Interviewer: How does a binder grip a surface rich in acidic side chains, with nonpolar groups scattered among them? That is the problem at this largely helical site on 7,8-dihydroneopterin aldolase from Imperialibacter. The binder is a nanobody, numbered sequentially along its chain.

Target sequence: MQGKIALKGLMFHSFHGVHSFERERGNDFRIDLVFQTDISKAALSDKLADTLDYEEVYQIVAEIMEVPVNLLEHLAYKISEKLFEEYTEVKILDITVAKILPPLEGRCEESSVSLVRHR

Starting nanobody: QVQLQESGGGLVQAGGSLKLSCTASGLTSDITALGWFRQIARKKREFVASISSDGRYTNYLDSVKGRFIISRDDAKNTLYLQMNSLKPEDTAVYYCAALEGFRRIRRPEAYDYWGQGTQVTVSS

Co-folded model of the target and the binder:
């Protein structure tokens, strides 16, 4: 039984970006994760150990968000790599990394990168 | 009841090879990964390698990648670790472990079943 497990709207203040003021002041970022995996075991067992522990996922993302990188594409890649490395049961991951109110001349609500990775 | 027993440890010179075996009994469909960990005295167990229960996905500690190969033989219920180009820093007690459920395969705390360990000593 294939299903989707989502952790959407993870918010961080982090120092990613190419500009020095971004590295000094930081920006707000949103991370959205959707995992496609077999949910049959957890659905039948009602056991936490049989499903993705969202507290562990949050900690993985938080550790990566603490180390500045230049591009949202690289950030999305690093997060997805770590999640595949840590969880053998994750088969497909959809990730969005958004910079909120990015520093542009005009008003912009967010700039973002989305990717879908297959194991 | 899941039971794991390691064998194949011993003394080897640097640059040499050893193949560890882990005989498993009582493995259930709840097992999602099998792995090898190692421990130097008084330190935490360190992830070495894992293989998914279906055999399709392997994972390695960076320092052993390209030198160590995890594999399994389902007919014999045996997990292997082929260790090549051994270095003195590979000296440790090596443990076989099995993980149930949907947990972090590189964390020793996530593994439910453990063998008793086998000593590997690499002399310079």
């Amino acid at each position: 039984m294939q299903g989707k497990i989502a952790l959407k709207g993870l918010m961080f203040h982090s120092f990613h970006g190419v500009h020095s003021f971004e590295r000094e002041r930081g920006n707000d970022f949103r991370i959205d994760l959707v995992f496609q995996t077999d949910i049959s075991k957890a659905a039948l067992s009602d056991k936490l150990a049989d499903t993705l522990d969202y507290e562990e996922v949050y900690q993985i993302v938080a550790e990566i968000m603490e180390v500045p990188v230049n591009l949202l594409e690289h950030l999305a890649y690093k997060i997805s790599e770590k999640l595949f490395e840590e969880y053998t049961e994750v088969k497909i991951l959809d990730i969005t990394v958004a910079k909120i109110l990015p520093p542009l001349e005009g008003r912009c609500e967010e700039s973002s990168v989305s990717l879908v990775r297959h194991r | 009841q899941v039971q794991l027993q390691e064998s194949g440890g011993g003394l080897v010179q640097a640059g040499g090879s050893l193949k560890l075996s882990c005989t498993a009994s009582g493995l259930t469909s709840d097992i999602t990964a099998l792995g090898w960990f190692r421990q130097i005295a008084r330190k935490k167990r360190e992830f070495v390698a894992s293989i998914s229960s279906d055999g399709r996905y392997t994972n390695y500690l960076d320092s052993v990648k390209g030198r160590f190969i995890i594999s399994r033989d389902d007919a014999k219920n045996t997990l292997y670790l082929q260790m090549n180009s051994l270095k003195p820093e590979d000296t440790a007690v090596y443990y076989c472990a099995a993980l149930e459920g949907f947990r972090r395969i590189r964390r020793p705390e996530a593994y439910d079943y453990w063998g008793q360990g086998t000593q590997v000593t690499v002399s310079s």

Designer: Every structure and outcome here is a computational prediction, with no assay behind it. Each mutant is compared with the parent sequence, meaning the best design so far, and substitutions are always in the binder.

Interviewer: Take Y57K+E100D. Y57 in CDR2 rests against target R119, while E100 in CDR3 has no steady partner. Is predicted binding tighter, looser or the same?

Designer: Much looser, with no reliable placement of the binder. Lysine beside the target's arginine may be repulsive, but the two substitutions can't be separated.

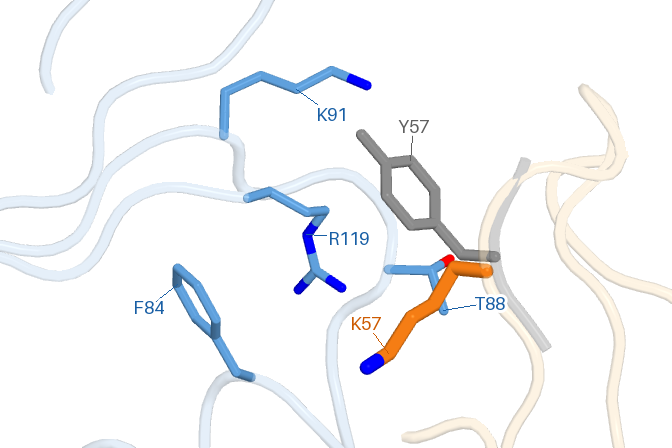
Y57K near target T88 and R119, with the old side chain gray, the new one orange and target residues blue. Dashes in these pictures mark polar contacts in a single prediction; the text goes by what most predictions agree on, which may be fewer bonds.

Interviewer: Assume F102W+I105K, both in CDR3. F102 nestles among target T37, T51, L52, Y87, E89 and V90, and its backbone bonds to A49. I105 touches target E86 and T88, with a backbone hydrogen bond to E86. Is binding predicted to drop?

Designer: Yes, and the docking becomes uncertain. Tryptophan may be too bulky for that pocket, though the lysine could also be responsible.

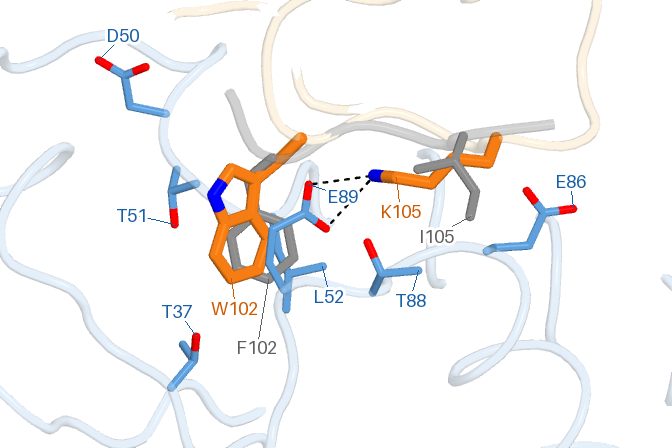
F102W+I105K beside target T51, L52, E86 and E89.

Interviewer: D30 in CDR1 has a salt bridge and a backbone hydrogen bond to target K41, and Y57 meets target R119. How would binding shift with D30W+Y57W?

Designer: It would probably stay about level. W30 gives up the salt bridge but keeps its backbone bond and contact with K41, and W57 still lies against R119. Both spots seem to accept a large ring. The parent sequence stays.

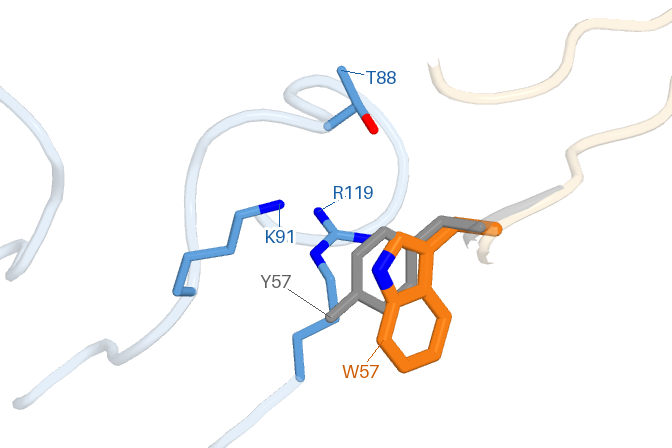
Y57W beside target T88, K91 and R119.

Interviewer: S53 in CDR2 has no steady contact, and G101 in CDR3 only grazes target K41, A49, D50 and E89. What does S53G+G101K do to predicted affinity?

Designer: Raises it, making this the parent sequence. G53 stays clear of the target, while K101 leans on target A49. Hydrogen bonds appear from binder T32 to target E89, from the binder's E100 backbone to target K41, and from binder R103 to the target's L48 backbone, although D30 loses its salt bridge. The loop may sit better, but neither substitution can take sole credit.

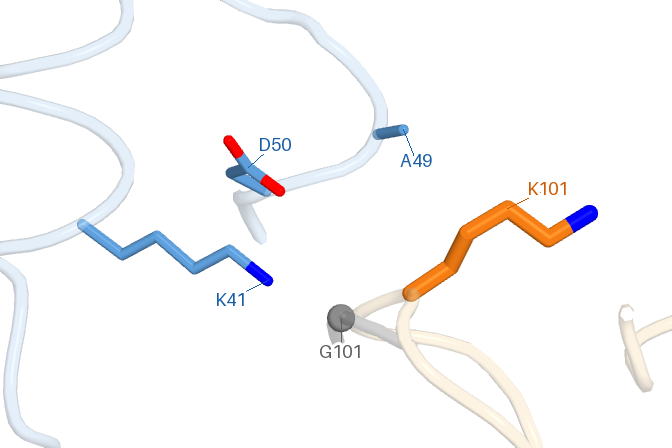
G101K beside target K41, A49 and D50.

Interviewer: In CDR3, R104 lies along target E56, I60 and Y87 and forms a salt bridge with E86, close to the like-charged K82. R106 pairs with target E85 and bonds to E86 through its backbone. Should R104L+R106K be avoided?

Designer: Yes, predicted binding falls sharply and no dependable complex emerges. Position 106 keeps its charge, so I suspect the loss of arginine at 104, without proof from this pair.

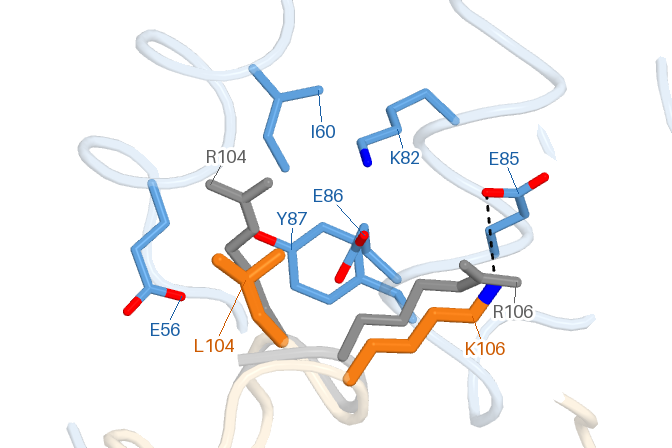
R104L+R106K among target E56, I60, E85, E86 and Y87.

Interviewer: I105 touches target E85, E86 and T88 and keeps its backbone bond to E86. What's the computed verdict on I105K alone?

Designer: Far looser, with no trustworthy binding arrangement. That is surprising beside glutamates. Perhaps another positive charge fits poorly between binder R104 and R106, or this loop needs the isoleucine's contacts.

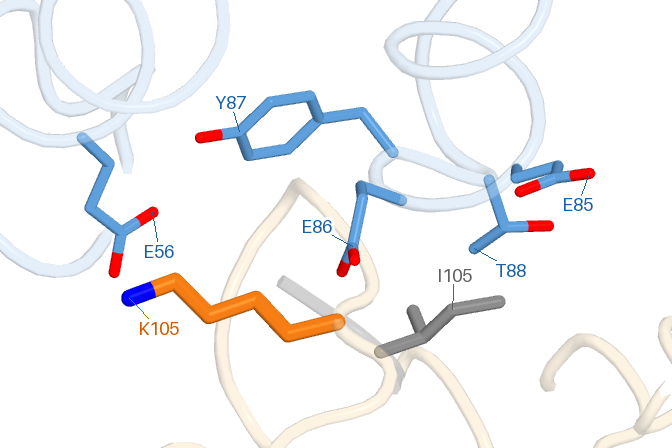
I105K laid onto the parent sequence's pose, near target E85, E86 and T88.

Interviewer: F102 occupies its pocket, now touching target D50 too. Assuming F102I, is binding predicted to drop?

Designer: Yes, steeply, and the binder finds no convincing position. Isoleucine is nonpolar too, but its branched shape probably can't fill the space a flat ring does.

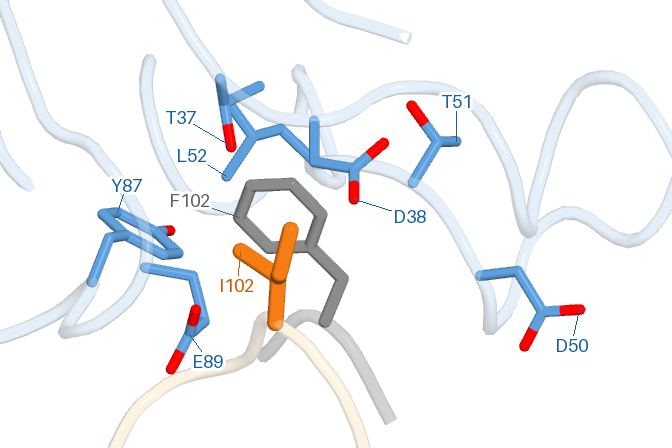
F102I among target T37, T51, L52, Y87 and E89.

Interviewer: N59 in CDR2 hydrogen-bonds to the backbone of target E85, and F102 sits against target L52 and Y87. How would binding shift with N59G+F102L?

Designer: It would likely weaken greatly, leaving the complex ill-defined. Glycine can't make that side-chain bond and leucine offers less surface than the ring, so both may contribute.

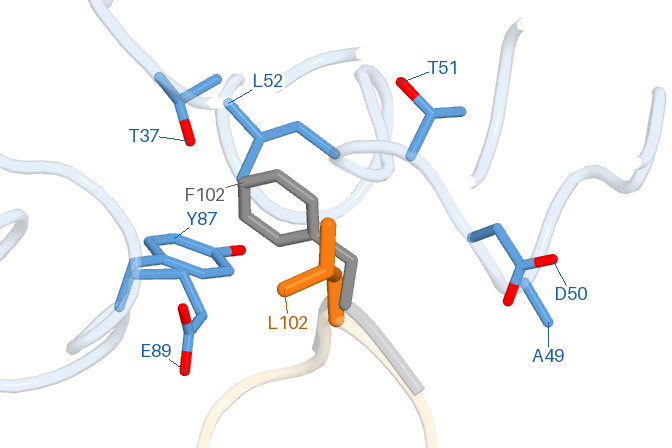
F102L among target T37, T51, L52, Y87 and E89.

Interviewer: R56 in CDR2 has no steady partner. R106 has its salt bridge to target E85 and its backbone bond to E86. What does R56D+R106S do to modelled affinity?

Designer: Raises it, and the pair enters the parent sequence. D56 makes no steady contact. S106 loses the salt bridge, but keeps the backbone bond and adds a side-chain hydrogen bond to target E86, while binder I105 gains another backbone bond there. Close hydrogen bonding may outweigh that ion pair, though reduced positive charge or D56 itself could matter.

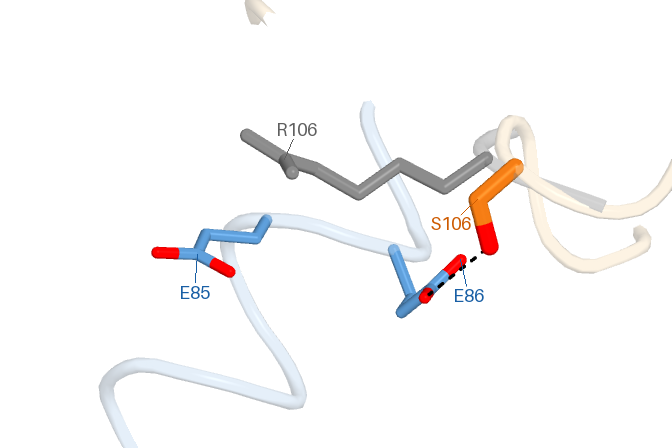
R106S beside target E85 and E86.

Interviewer: Y57 rests on target R119, and K101 on target A49. Should Y57Q+K101Y be avoided?

Designer: Yes, binding is predicted to fall a long way. Yet Q57 still touches R119 and even hydrogen-bonds to it, and Y101 still meets A49. The contacts don't explain the loss.

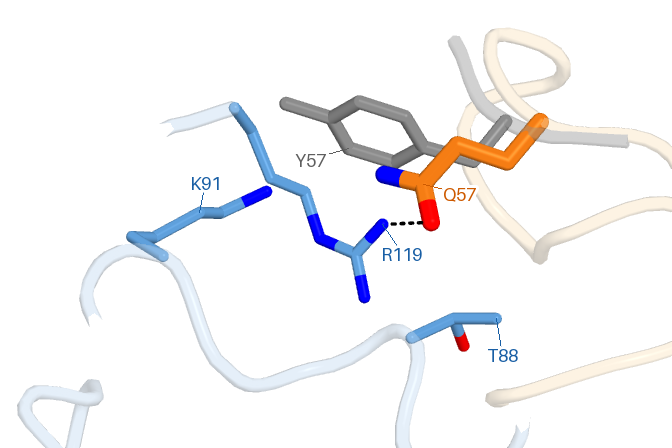
Y57Q beside target T88, K91 and R119.

Interviewer: I105 still touches target E85, E86 and T88, with its backbone bonded to E86. On this parent sequence, is I105K predicted to bind tighter, looser or the same?

Designer: Tighter, so it is carried forward. K105 keeps the backbone bonds and forms a salt bridge with target E89. Binder D30 regains its bridge to target K41 and Y57 reaches target T88, while T32 loses its hydrogen bond to E89. The same substitution was very damaging before R56D+R106S. Plausibly, removing the neighbouring arginine lets the lysine fit, though either of those changes could be responsible.

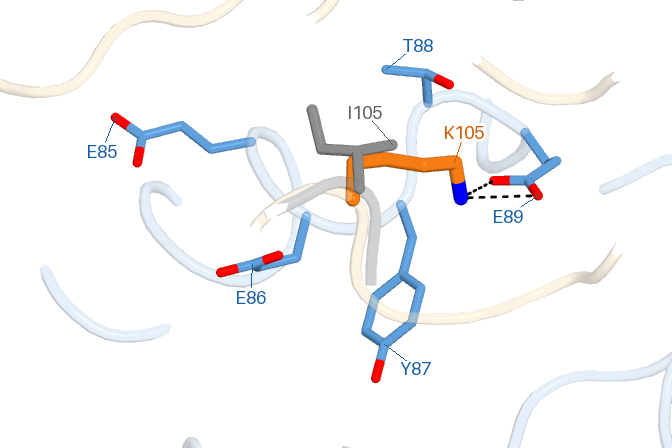
I105K beside target E86, T88 and E89.

Interviewer: F102 retains its pocket contacts and its backbone bond to target A49. With F102G, is binding predicted to drop?

Designer: Yes, drastically, and no clear docking remains. Glycine presumably leaves the pocket empty and the loop floppier.

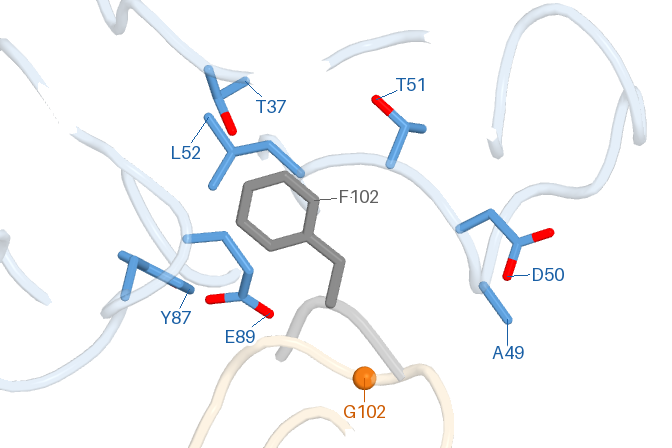
F102G laid onto the parent sequence's pose, near target T51, L52 and Y87.

Interviewer: Y57 touches target T88 and R119. R104 pairs with target E86, lies along I60 and Y87, and now bonds to E56 through its backbone. How would binding shift with Y57W+R104N?

Designer: It would likely become far weaker, with the binder's placement unresolved. Tryptophan at 57 was tolerated in an earlier pair, so suspicion falls on asparagine, which is short and uncharged.

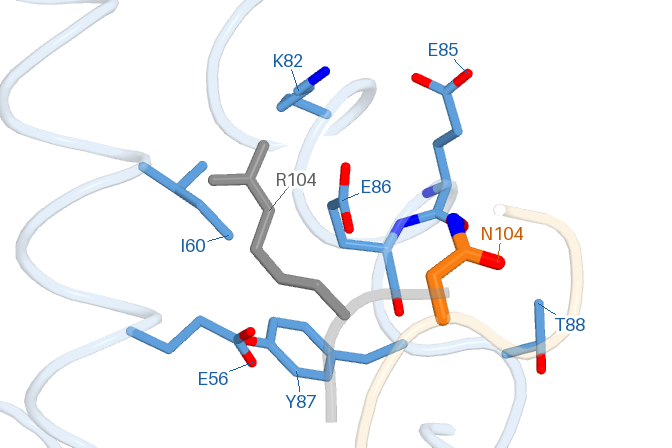
R104N among target E56, I60, K82, E86 and Y87.

Interviewer: D30 pairs with target K41. R103 in CDR3 forms a salt bridge with target D53, bonds to the backbones of L48 and T51, and touches A49 and E56. What does D30I+R103G do to predicted affinity?

Designer: Lowers it greatly. I30 has no steady contact and G103 only brushes the surface. Binder F102 also loses target V90, and R104 its backbone bond to target E56. Since D30's salt bridge has been dispensable before, losing R103's network is the likelier cause.

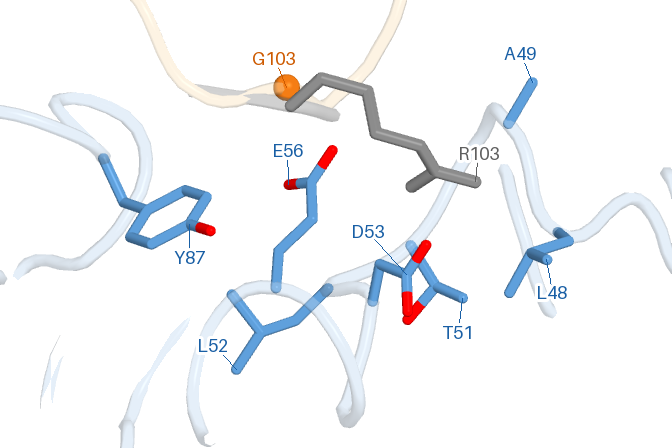
R103G near target L48, T51, D53 and E56.

Interviewer: G55 in CDR2 has no steady contact, and F102 fills its usual pocket. Should G55S+F102L be avoided?

Designer: Yes, predicted binding drops. S55 gains no partner. L102 keeps the backbone bond to target A49 and touches T51, L52, Y87 and E89, but no longer T37, D50 or V90. Binder K105 picks up target T88. Leucine seems to fill the pocket only partly, though the serine's effect isn't isolated.

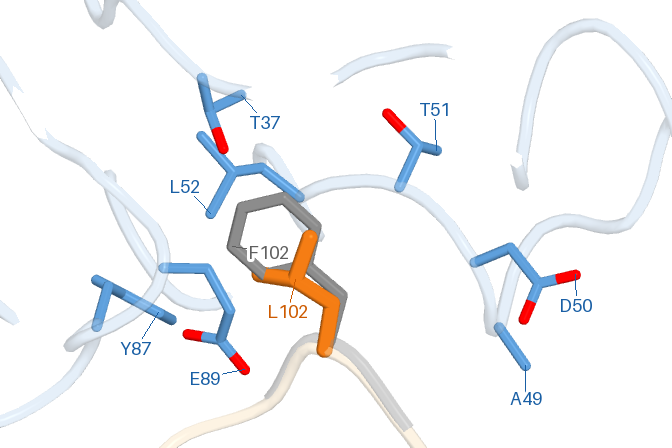
F102L among target T51, L52, Y87 and E89.

Interviewer: With F102's ring reaching target T37, L52 and V90, what's the computed verdict on F102A?

Designer: Much looser, without a credible bound structure. A methyl group is probably far too small to replace the ring.

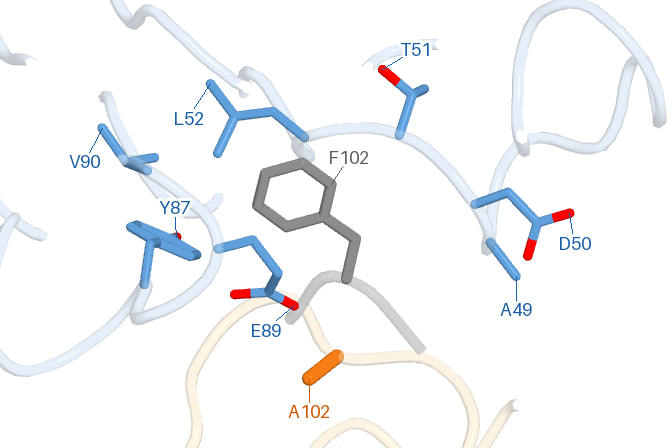
F102A laid onto the parent sequence's pose, near target L52, Y87 and V90.

Interviewer: R104 still spans target E56, I60 and Y87 and pairs with E86. Assume R104Y. Is binding predicted to drop?

Designer: Yes, heavily, and the binding geometry is uncertain. Like leucine and asparagine, tyrosine lacks a positive charge on a long, flexible chain, which this position appears to need.

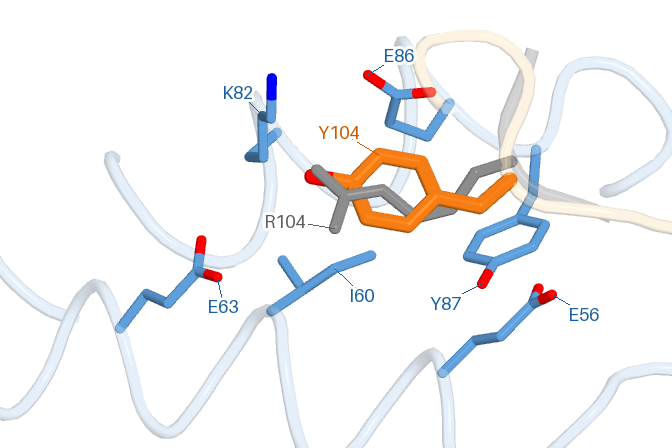
R104Y among target E56, I60, K82, E86 and Y87.

Interviewer: Which design comes out best overall?

Designer: The one carrying S53G+R56D+G101K+I105K+R106S. It is predicted to bind far better than the start, with a confidently modelled interface.

Final nanobody: QVQLQESGGGLVQAGGSLKLSCTASGLTSDITALGWFRQIARKKREFVASISGDGDYTNYLDSVKGRFIISRDDAKNTLYLQMNSLKPEDTAVYYCAALEKFRRKSRPEAYDYWGQGTQVTVSS

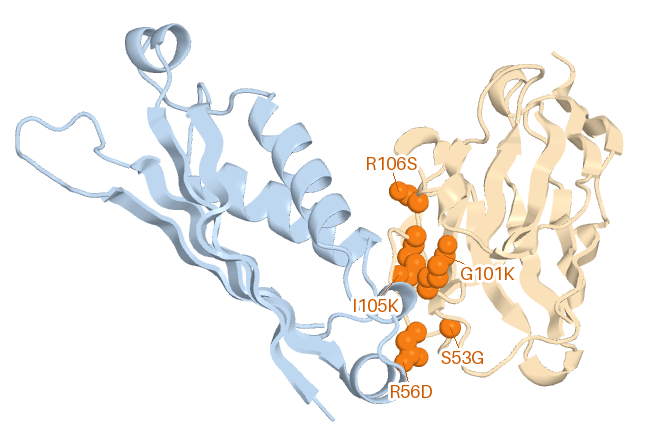
The whole final complex, with the target pale blue, the binder pale orange and side chains that differ from the start as orange spheres.

Interviewer: So what does this target want from a binder?

Designer: The predictions favor an interface carried by CDR3. Phenylalanine at 102 fills the pocket around target T51, L52, Y87 and V90, and every mutant replacing it, with something larger or smaller, fares worse. Arginine at 103 reaches target D53 and nearby backbone, while arginine at 104 lies over target I60 and pairs with E86. Lysine at 105 meets target E89, but is favored only with D56 and S106 present, that serine bonding to target E86.

Around this core, the predictions support lysine at 101, an aromatic ring at 57 against target R119, and asparagine at 59 by target E85, though none is tested alone. Position 30 looks more forgiving. They argue against shrinking the ring at 102, removing arginine at 103 or 104, and adding positive charge merely because the site is acidic, since each charge seems to need both a partner and suitable neighbours.